# Tuning a minibinder against a bacterial BrnT family toxin

The starting design was an 81-residue minibinder that rested a helix and a strand against a bacterial BrnT family toxin.

Target sequence: MWLDLSQSEGFEWDEGNQAKSLEKHGITQLETEESFFNFYIVFPDQRHSQTEKRFGMYGQTQAGKLLFVAFTIRTRRIRIISARPANKKERKTYEETYKKAA

Starting binder sequence: SRRERFDEELREQQEAVKEAIEAIVKEIKKDGDDDDDGWYSKVVEDPNGNQIKVAIRYNGDDDDDDFDARITAIVVQVTRR

A model of the two together, with the target as the first chain:
């Protein structure tokens, strides 16, 4: 499971996911992808682990906007399920976790 | 293209992260089941010279046979140049 994440080599976008976050939350594909290149915290989503492993993540866009991203890994590619802005409580938790991991 | 550049950068970053995870997992397994909840970390460098720190939160208290289920979070910090 965790090694699958480290073996990812790109993103998967298709008709099933390519416009979902933009339409619902105003978050573009570019912003979502940027969040994987800075400081990020990844958790397993245990509710869906029986059929397809899913992950939750907090990461920042290039502009500094903190996102929560739900995703899975398929064929060595990151498939985004949804991306949205983090709320104030999530941002506080993100900052506290950053300090602990440092 | 922008897509190709992102994919190449992601692949290079994730290869370095993989090295760090493998090293951390080996260290956790060597320590055995000392039931220490904590963070294990390693710093690696990717091919572009970026420093990447990977930290894994491990729950040694968990009775689960699945080693991966005991990993509760992974944190990645990229320091560019």
């Amino acid at each position: 499971m965790w090694l699958d994440l480290s073996q990812s080599e790109g993103f998967e976008w298709d008709e099933g996911n390519q416009a979902k976050s933009l339409e619902k939350h105003g978050i573009t594909q570019l912003e979502t992808e940027e969040s994987f290149f800075n400081f990020y915290i990844v958790f397993p989503d245990q509710r869906h682990s029986q059929t397809e492993k899913r992950f939750g993540m907090y990461g920042q866009t290039q502009a500094g906007k903190l996102l929560f991203v739900a995703f899975t890994i398929r064929t060595r590619r990151i498939r985004i399920i949804s991306a949205r802005p983090a709320n104030k409580k999530e941002r506080k938790t993100y900052e506290e976790t950053y300090k602990k991991a440092a | 293209s922008r897509r190709e550049r992102f994919d190449e950068e992601l692949r290079e970053q994730q290869e370095a992260v993989k090295e760090a995870i493998e090293a951390i997992v080996k260290e956790i397994k060597k320590d055995g089941d000392d039931d220490d909840d904590g963070w294990y970390s390693k710093v690696v460098e990717d091919p572009n010279g970026n420093q990447i720190k990977v930290a894994i939160r491990y729950n040694g208290d968990d009775d689960d046979d699945d080693f991966d289920a005991r990993i509760t979070a992974i944190v990645v910090q990229v320091t560019r140049r």

All structures and binding outcomes here were computed, and none was measured.

On the binder's first helix, Leu10 packed against target Phe11, Phe37 and Ile78, Arg3 formed a salt bridge with target Glu33, and Gln13 hydrogen-bonded to the backbone of target Phe36. The third strand paired backbones with the target, binder Ile74 with Val42 and binder Val76 with Tyr40. The preceding loop lay against target Trp2. Each design was built on the current lead, initially this one.

## Design 1: I71V/I74Q

The predicted effect of I71V/I74Q on binding was a large reduction. Both binder isoleucines, 71 in the loop and 74 in the strand, had packed against target Trp2. A shorter valine and a polar glutamine may have covered that ring poorly, but the variant had no reliable pose to inspect.

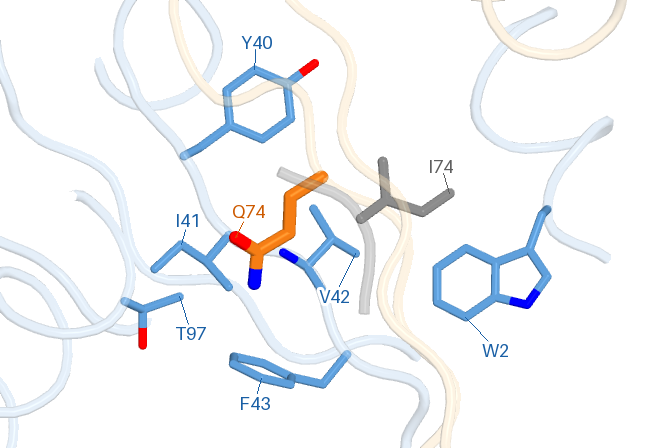
I74Q overlaid on the earlier design's pose near target Trp2 and Val42, with the old side chain gray, the new one orange and target residues blue. These views use one predicted model apiece and draw its polar contacts as dashes; some don't hold up in repeat predictions, and the text doesn't count them.

## Design 2: I71M/V76Y

Relative to the current lead, I71M/V76Y weakened the predicted association. Binder Ile71 had touched target Trp2, and Val76 had lain against target Tyr40. Tyrosine could have crowded the strand pairing, though the placement was too uncertain to tell.

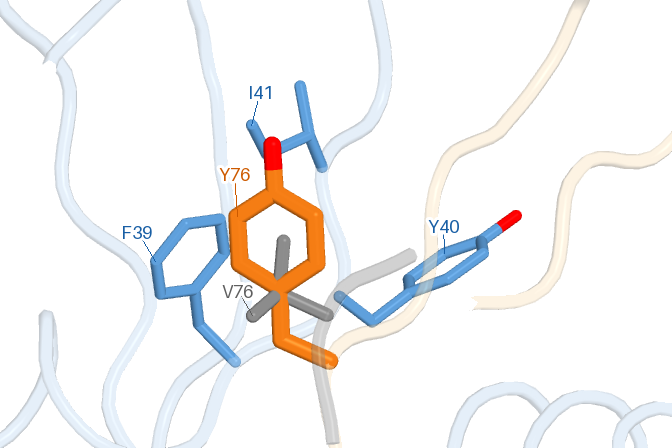
V76Y beside target Phe39, Tyr40 and Ile41.

## Design 3: K53E/I71E/I74L

K53E/I71E/I74L showed essentially no change in modelled affinity. On the binder's second strand, Glu53 lost the lysine's hydrogen bonds to the backbone of target Ala101 and Ala102. Binder Glu71 packed against target Trp2 and added a hydrogen bond, while Leu74 kept the isoleucine's contacts. Gains and losses may have cancelled, and the lead stayed.

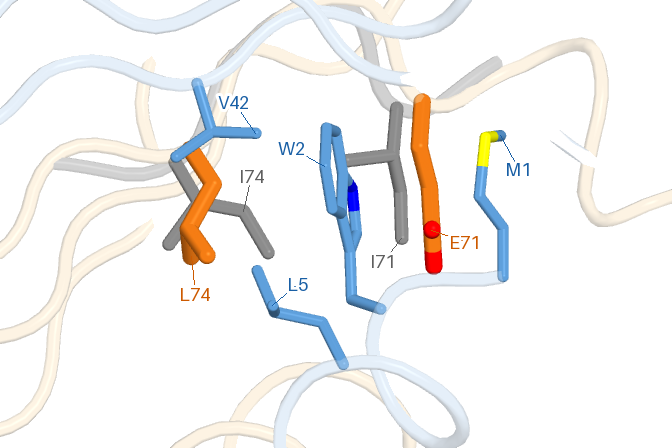
I74L and I71E near target Trp2, Leu5 and Val42.

## Design 4: I21V/R80Y

All told, I21V/R80Y was predicted to bind far more strongly, and it became the current lead. Helix residue 21 went from grazing target Ser6 to packing against target Met1. Near the binder's end, Tyr80 kept the arginine's hydrogen bond to the backbone of target Phe37.

Binder Ile71 gained a backbone hydrogen bond to target Trp2, while Gln13 and Gln14 lost their bonds to the target backbone. These mixed changes did not readily explain so large a gain.

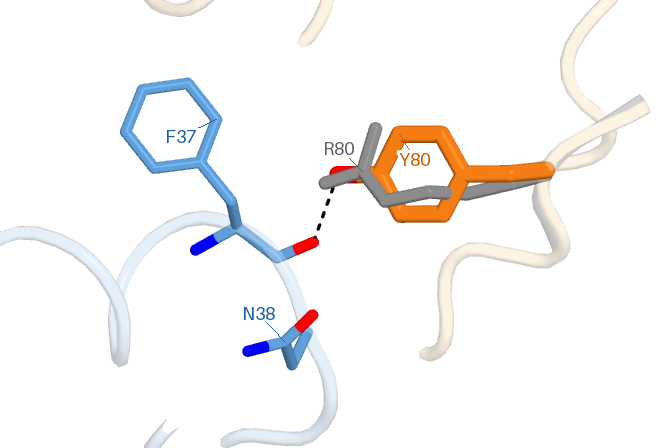
R80Y beside target Phe37 and Asn38.

## Design 5: E9W/Q13F

For E9W/Q13F, the predicted outcome was a large loss of affinity. On the helix, Glu9 had packed against target Phe37, and Gln13 had only brushed target Phe36 and Phe37. Adding bulky rings a turn apart may have overfilled this patch, but no trustworthy pose emerged.

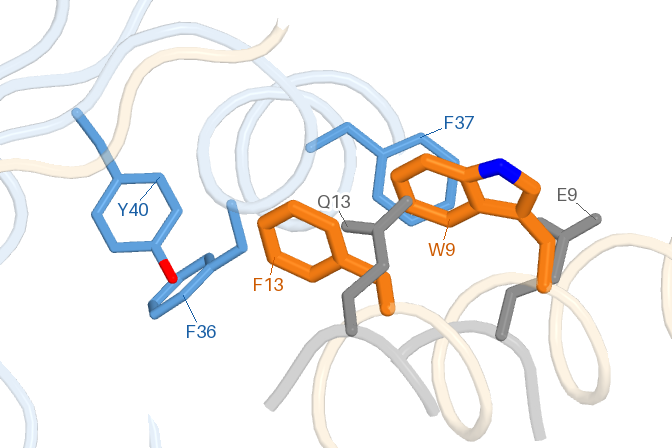
Q13F and E9W near target Phe36, Phe37 and Tyr40.

## Design 6: F6I/E9R

The computed binding call for F6I/E9R was a gain, and both replacements were carried forward. Binder Phe6 had packed only against target Glu33, whereas Ile6 also reached target Phe11 and Phe37. Arg9 kept the contact with target Phe37 and removed a negative charge near an acidic target helix.

Binder Asp7 gained a salt bridge to target Arg77 and a hydrogen bond to the backbone of target Phe11, and Gln13 regained its bond to target Phe36. The helix seemed better seated, though neither replacement could be credited alone.

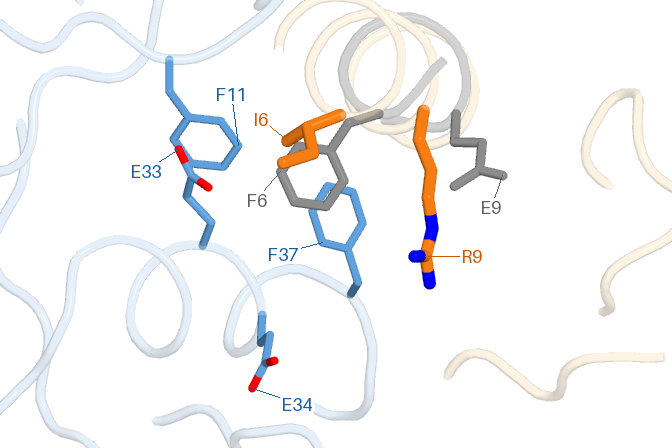
F6I and E9R among target Phe11, Glu33, Glu34 and Phe37.

## Design 7: I6E/Q13E

The modelled effect of I6E/Q13E was a sharp reduction in binding. Binder Glu6 gave up the isoleucine's packing and put a negative charge close to target Glu33. Glu13 still touched target Phe37 but lost the bond to the backbone of target Phe36, plausibly because a carboxylate cannot donate a hydrogen bond as an amide can.

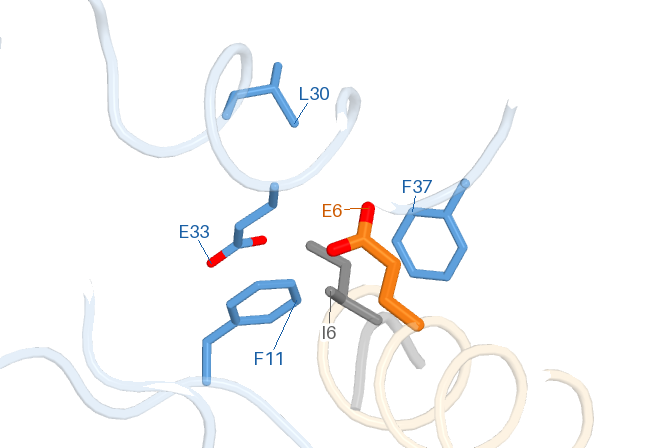
I6E near target Phe11, Leu30, Glu33 and Phe37.

## Design 8: R3Q/E15R/D68T

Relative to the current lead, R3Q/E15R/D68T strengthened the predicted association, and it took over as lead. Binder Gln3 traded the salt bridge with target Glu33 for hydrogen bonds to both that residue and target Gln29. Helix residue 15 still only grazed target Ser6, and loop residue Thr68 lost the aspartate's backbone bond to target Trp2. The contacts left the source of the gain unclear.

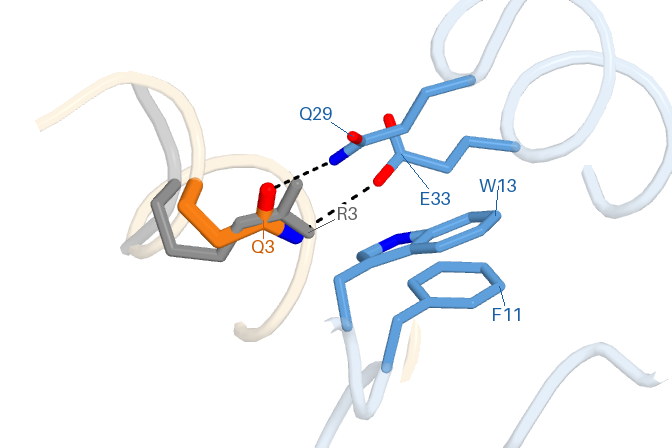
R3Q near target Phe11, Trp13, Gln29 and Glu33.

## Design 9: K18Q/V76L

K18Q/V76L showed a loss in modelled affinity. Helix residue Gln18 kept the lysine's packing against target Ser6 and added a hydrogen bond. Binder Leu76 retained both packing and backbone pairing with target Tyr40. The contacts did not account for the loss, although leucine generally suits a strand less well than β-branched valine.

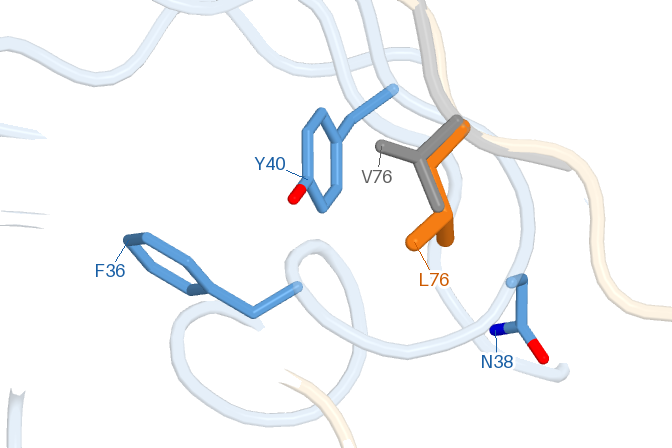
V76L beside target Phe36, Asn38 and Tyr40.

## Design 10: I74Y/V76M

Overall, I74Y/V76M was predicted to bind far more weakly. Both strand residues kept their backbone pairing and touched more of the target: Tyr74 added target Leu5, Tyr40 and Val42, and Met76 added target Phe37. However, binder Ile71 lost its backbone bond to target Trp2, and Gln3 its bond to target Glu33. The extra bulk may have displaced contacts elsewhere.

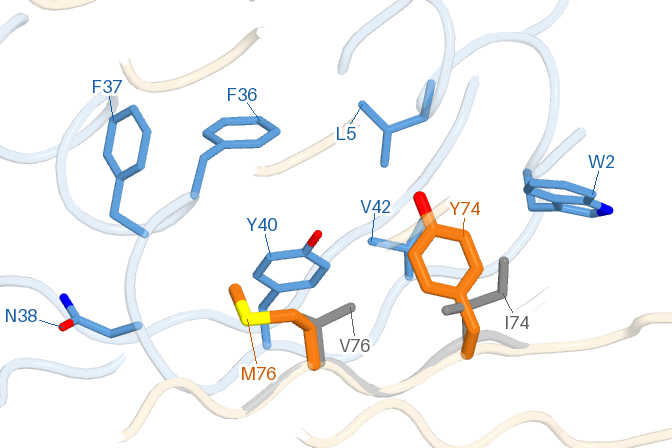
I74Y and V76M near target Trp2, Leu5, Phe37, Tyr40 and Val42.

## Design 11: R9A/L10F/I74T

For R9A/L10F/I74T, the prediction was a steep loss of affinity. Binder Ala9 still touched target Phe37, while Phe10 reached target Leu5 and Phe36 but left target Gly10. Thr74 kept the strand pairing but no longer packed against target Trp2, and Ile71 lost its backbone bond there. Threonine was perhaps too small and polar to cover the ring.

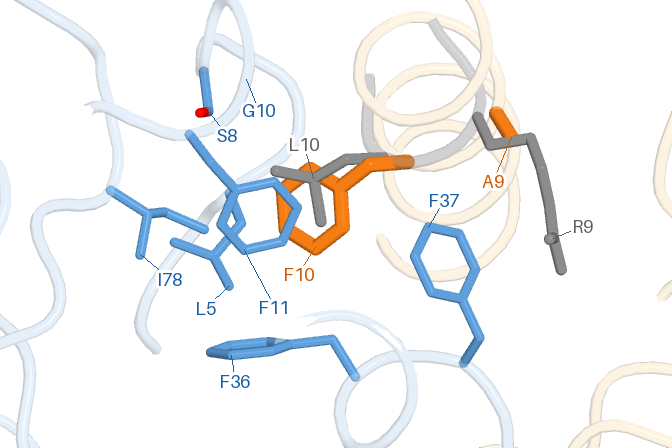
L10F and R9A near target Leu5, Phe11, Phe36, Phe37 and Ile78.

## Design 12: I71M/T72V

The computed call for I71M/T72V was a loss of binding. Binder Met71 preserved the isoleucine's contacts with target Trp2, and Val72, at the start of the strand, remained as peripheral as the threonine. Farther along, binder Val78 lost its backbone pairing with target Asn38, which might have contributed.

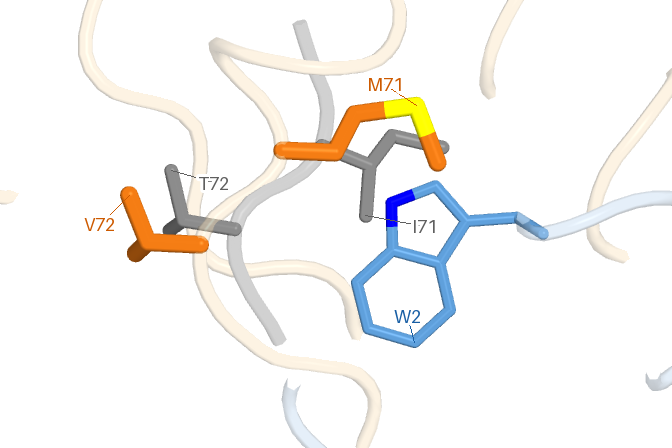
I71M and T72V beside target Trp2.

## Design 13: I71L/I74F

The expected effect of I71L/I74F on binding was a large reduction. Binder Leu71 still packed against target Trp2 but lacked the backbone bond, and Phe74 added packing against target Val42. Binder Gln13 also lost its bond to target Phe36. As with tyrosine, a ring at position 74 may have disturbed the adjoining loop.

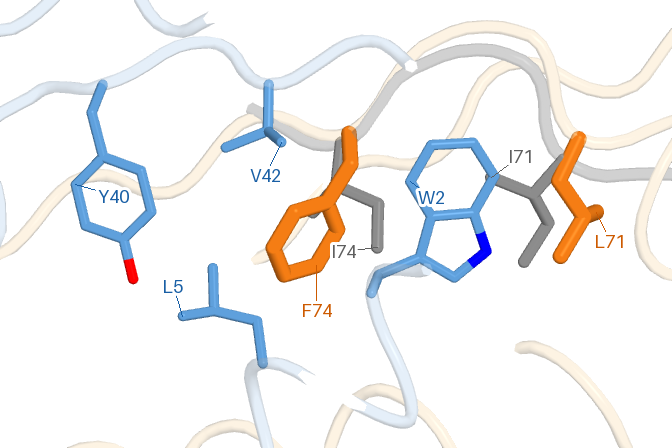
I74F and I71L near target Trp2, Leu5, Tyr40 and Val42.

## Design 14: Q3R/V78I

Q3R/V78I left the predicted association about the same, and the lead was kept. Binder Arg3 restored the salt bridge with target Glu33 in place of the glutamine's hydrogen bonds. Strand residue Ile78 exchanged backbone pairing with target Asn38 for packing against target Phe37. Position 3 appeared to accept either polar side chain.

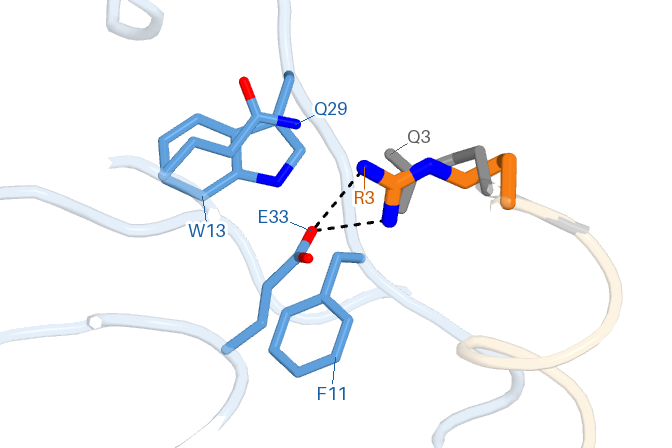
Q3R near target Phe11, Trp13, Gln29 and Glu33.

## Design 15: L10M/Q13E/I71T

L10M/Q13E/I71T showed a large loss in modelled affinity. Binder Met10 kept the leucine's partners and added target Phe36. Glu13 again failed to bond to the backbone of target Phe36, Thr71 lost the backbone bond to target Trp2, and Val78 came unpaired from target Asn38. Those missing bonds probably outweighed any added packing.

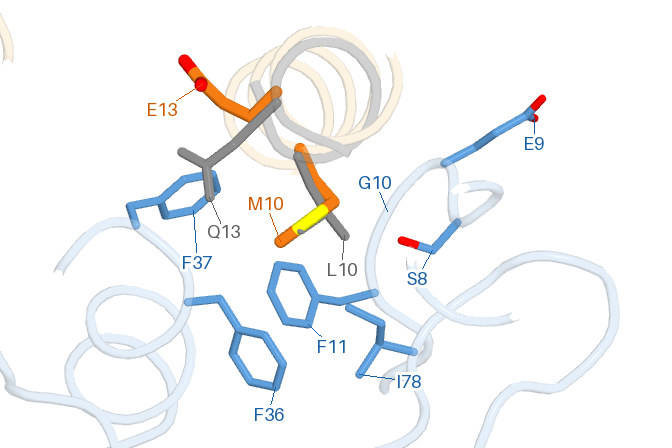
L10M and Q13E near target Phe11, Phe36, Phe37 and Ile78.

## Design 16: Q13N/V17A

On the whole, Q13N/V17A was predicted to bind much more weakly. Binder Asn13 lost the bond to target Phe36 and hardly reached target Phe37, suggesting that the amide needed glutamine's length. A helical turn away, Ala17 gave up the valine's faint contact with target Tyr40. Binder Val78 also lost its pairing with target Asn38.

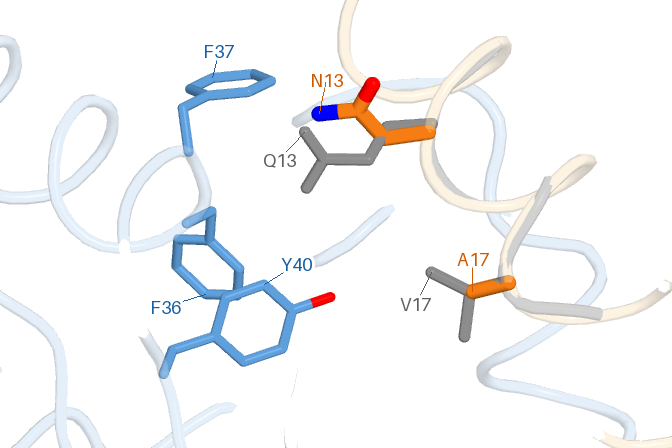
Q13N and V17A near target Phe36, Phe37 and Tyr40.

## Design 17: Q14S/I74L/V75I

For Q14S/I74L/V75I, the predicted outcome was a loss of affinity. Binder Gln14 had packed against target Ser6 and hydrogen-bonded to target Tyr40, whereas the shorter Ser14 only touched target Ser8. Leu74 again kept the isoleucine's contacts. Binder Ile75 stayed on target Phe39 and Ile41 but shifted from target Ala101 to Thr97, and Lys53 lost its bond to target Ala102. Positions 14 and 75 seemed the likelier causes.

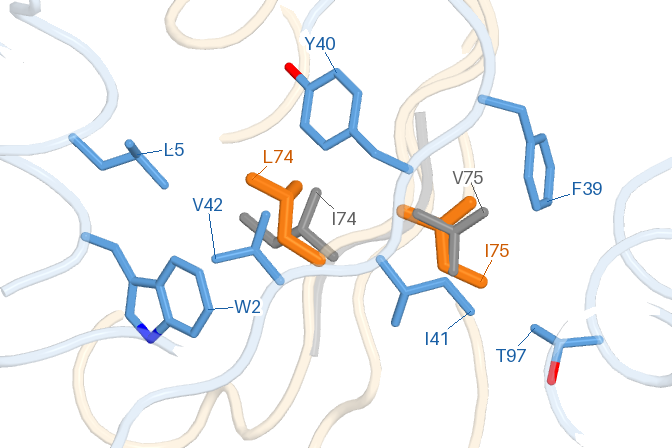
V75I and I74L near target Trp2, Phe39, Ile41, Val42 and Thr97.

## Design 18: Q14R/R15N/A73N

The computed binding call for Q14R/R15N/A73N was a large loss. Binder Arg14 exchanged the bond to target Tyr40 for bonds to target Ser8 and the backbone of target Leu5. Asn15 lost the arginine's light touch on target Ser6, and strand residue Asn73 stayed marginal. Meanwhile, binder Gln3 lost its bonds to target Gln29 and Glu33, and Gln13 switched from target Phe36 to Tyr40, so the helix may have shifted.

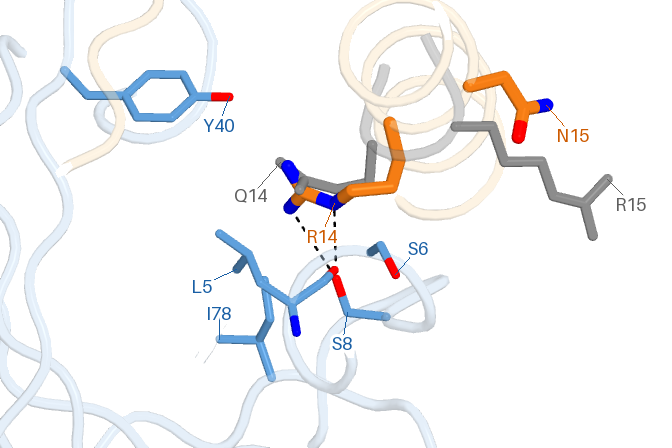
Q14R and R15N near target Leu5, Ser6, Ser8 and Tyr40.

## The final design

The best overall was design 8, carrying R3Q/F6I/E9R/E15R/I21V/D68T/R80Y. It had a confidently modelled interface and was predicted to bind far more strongly than the start.

Final binder sequence: SRQERIDERLREQQRAVKEAVEAIVKEIKKDGDDDDDGWYSKVVEDPNGNQIKVAIRYNGDDDDDDFTARITAIVVQVTYR

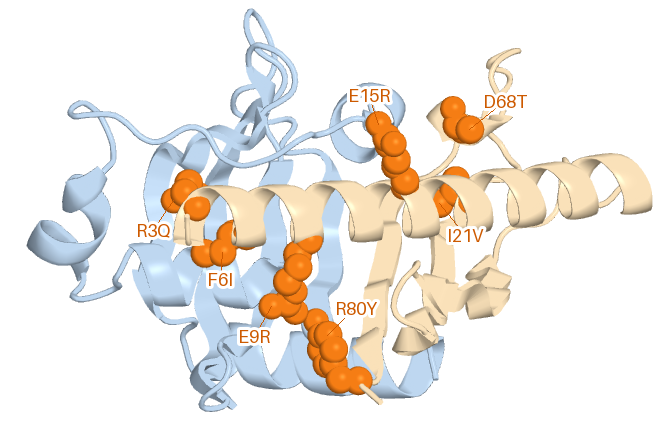
The whole final complex, with the target pale blue, the binder pale orange and side chains that differ from the start as orange spheres.

## What this target wants from a binder

Because replacements always came in groups, these preferences are inferences. On the binder helix, the predictions favored medium-sized aliphatic residues, Ile6 and Leu10, against target Phe11 and Phe37. Polar partners surrounded them: glutamine or arginine at 3 for target Glu33, Asp7 for target Arg77, Gln13 for the backbone of target Phe36, and Gln14 for target Tyr40. Every design that replaced Gln13 was predicted to bind far more weakly.

On the binder strand, the predictions favored compact β-branched residues, Ile74, Val75 and Val76, along target Phe39 to Val42, with leucine tolerable at 74. Binder Ile71 held target Trp2 through packing and a backbone hydrogen bond, and once that bond had formed, its loss accompanied large predicted drops. Val21 and Tyr80 arrived together with a large predicted gain and are worth keeping as a pair.

The predictions argued against acids at binder positions 6 and 13, aromatic or polar residues at 74, and larger side chains at 76. Extra contacts from bulkier residues repeatedly came with weaker predicted binding, so the model favored a close fit that preserved the existing hydrogen bonds.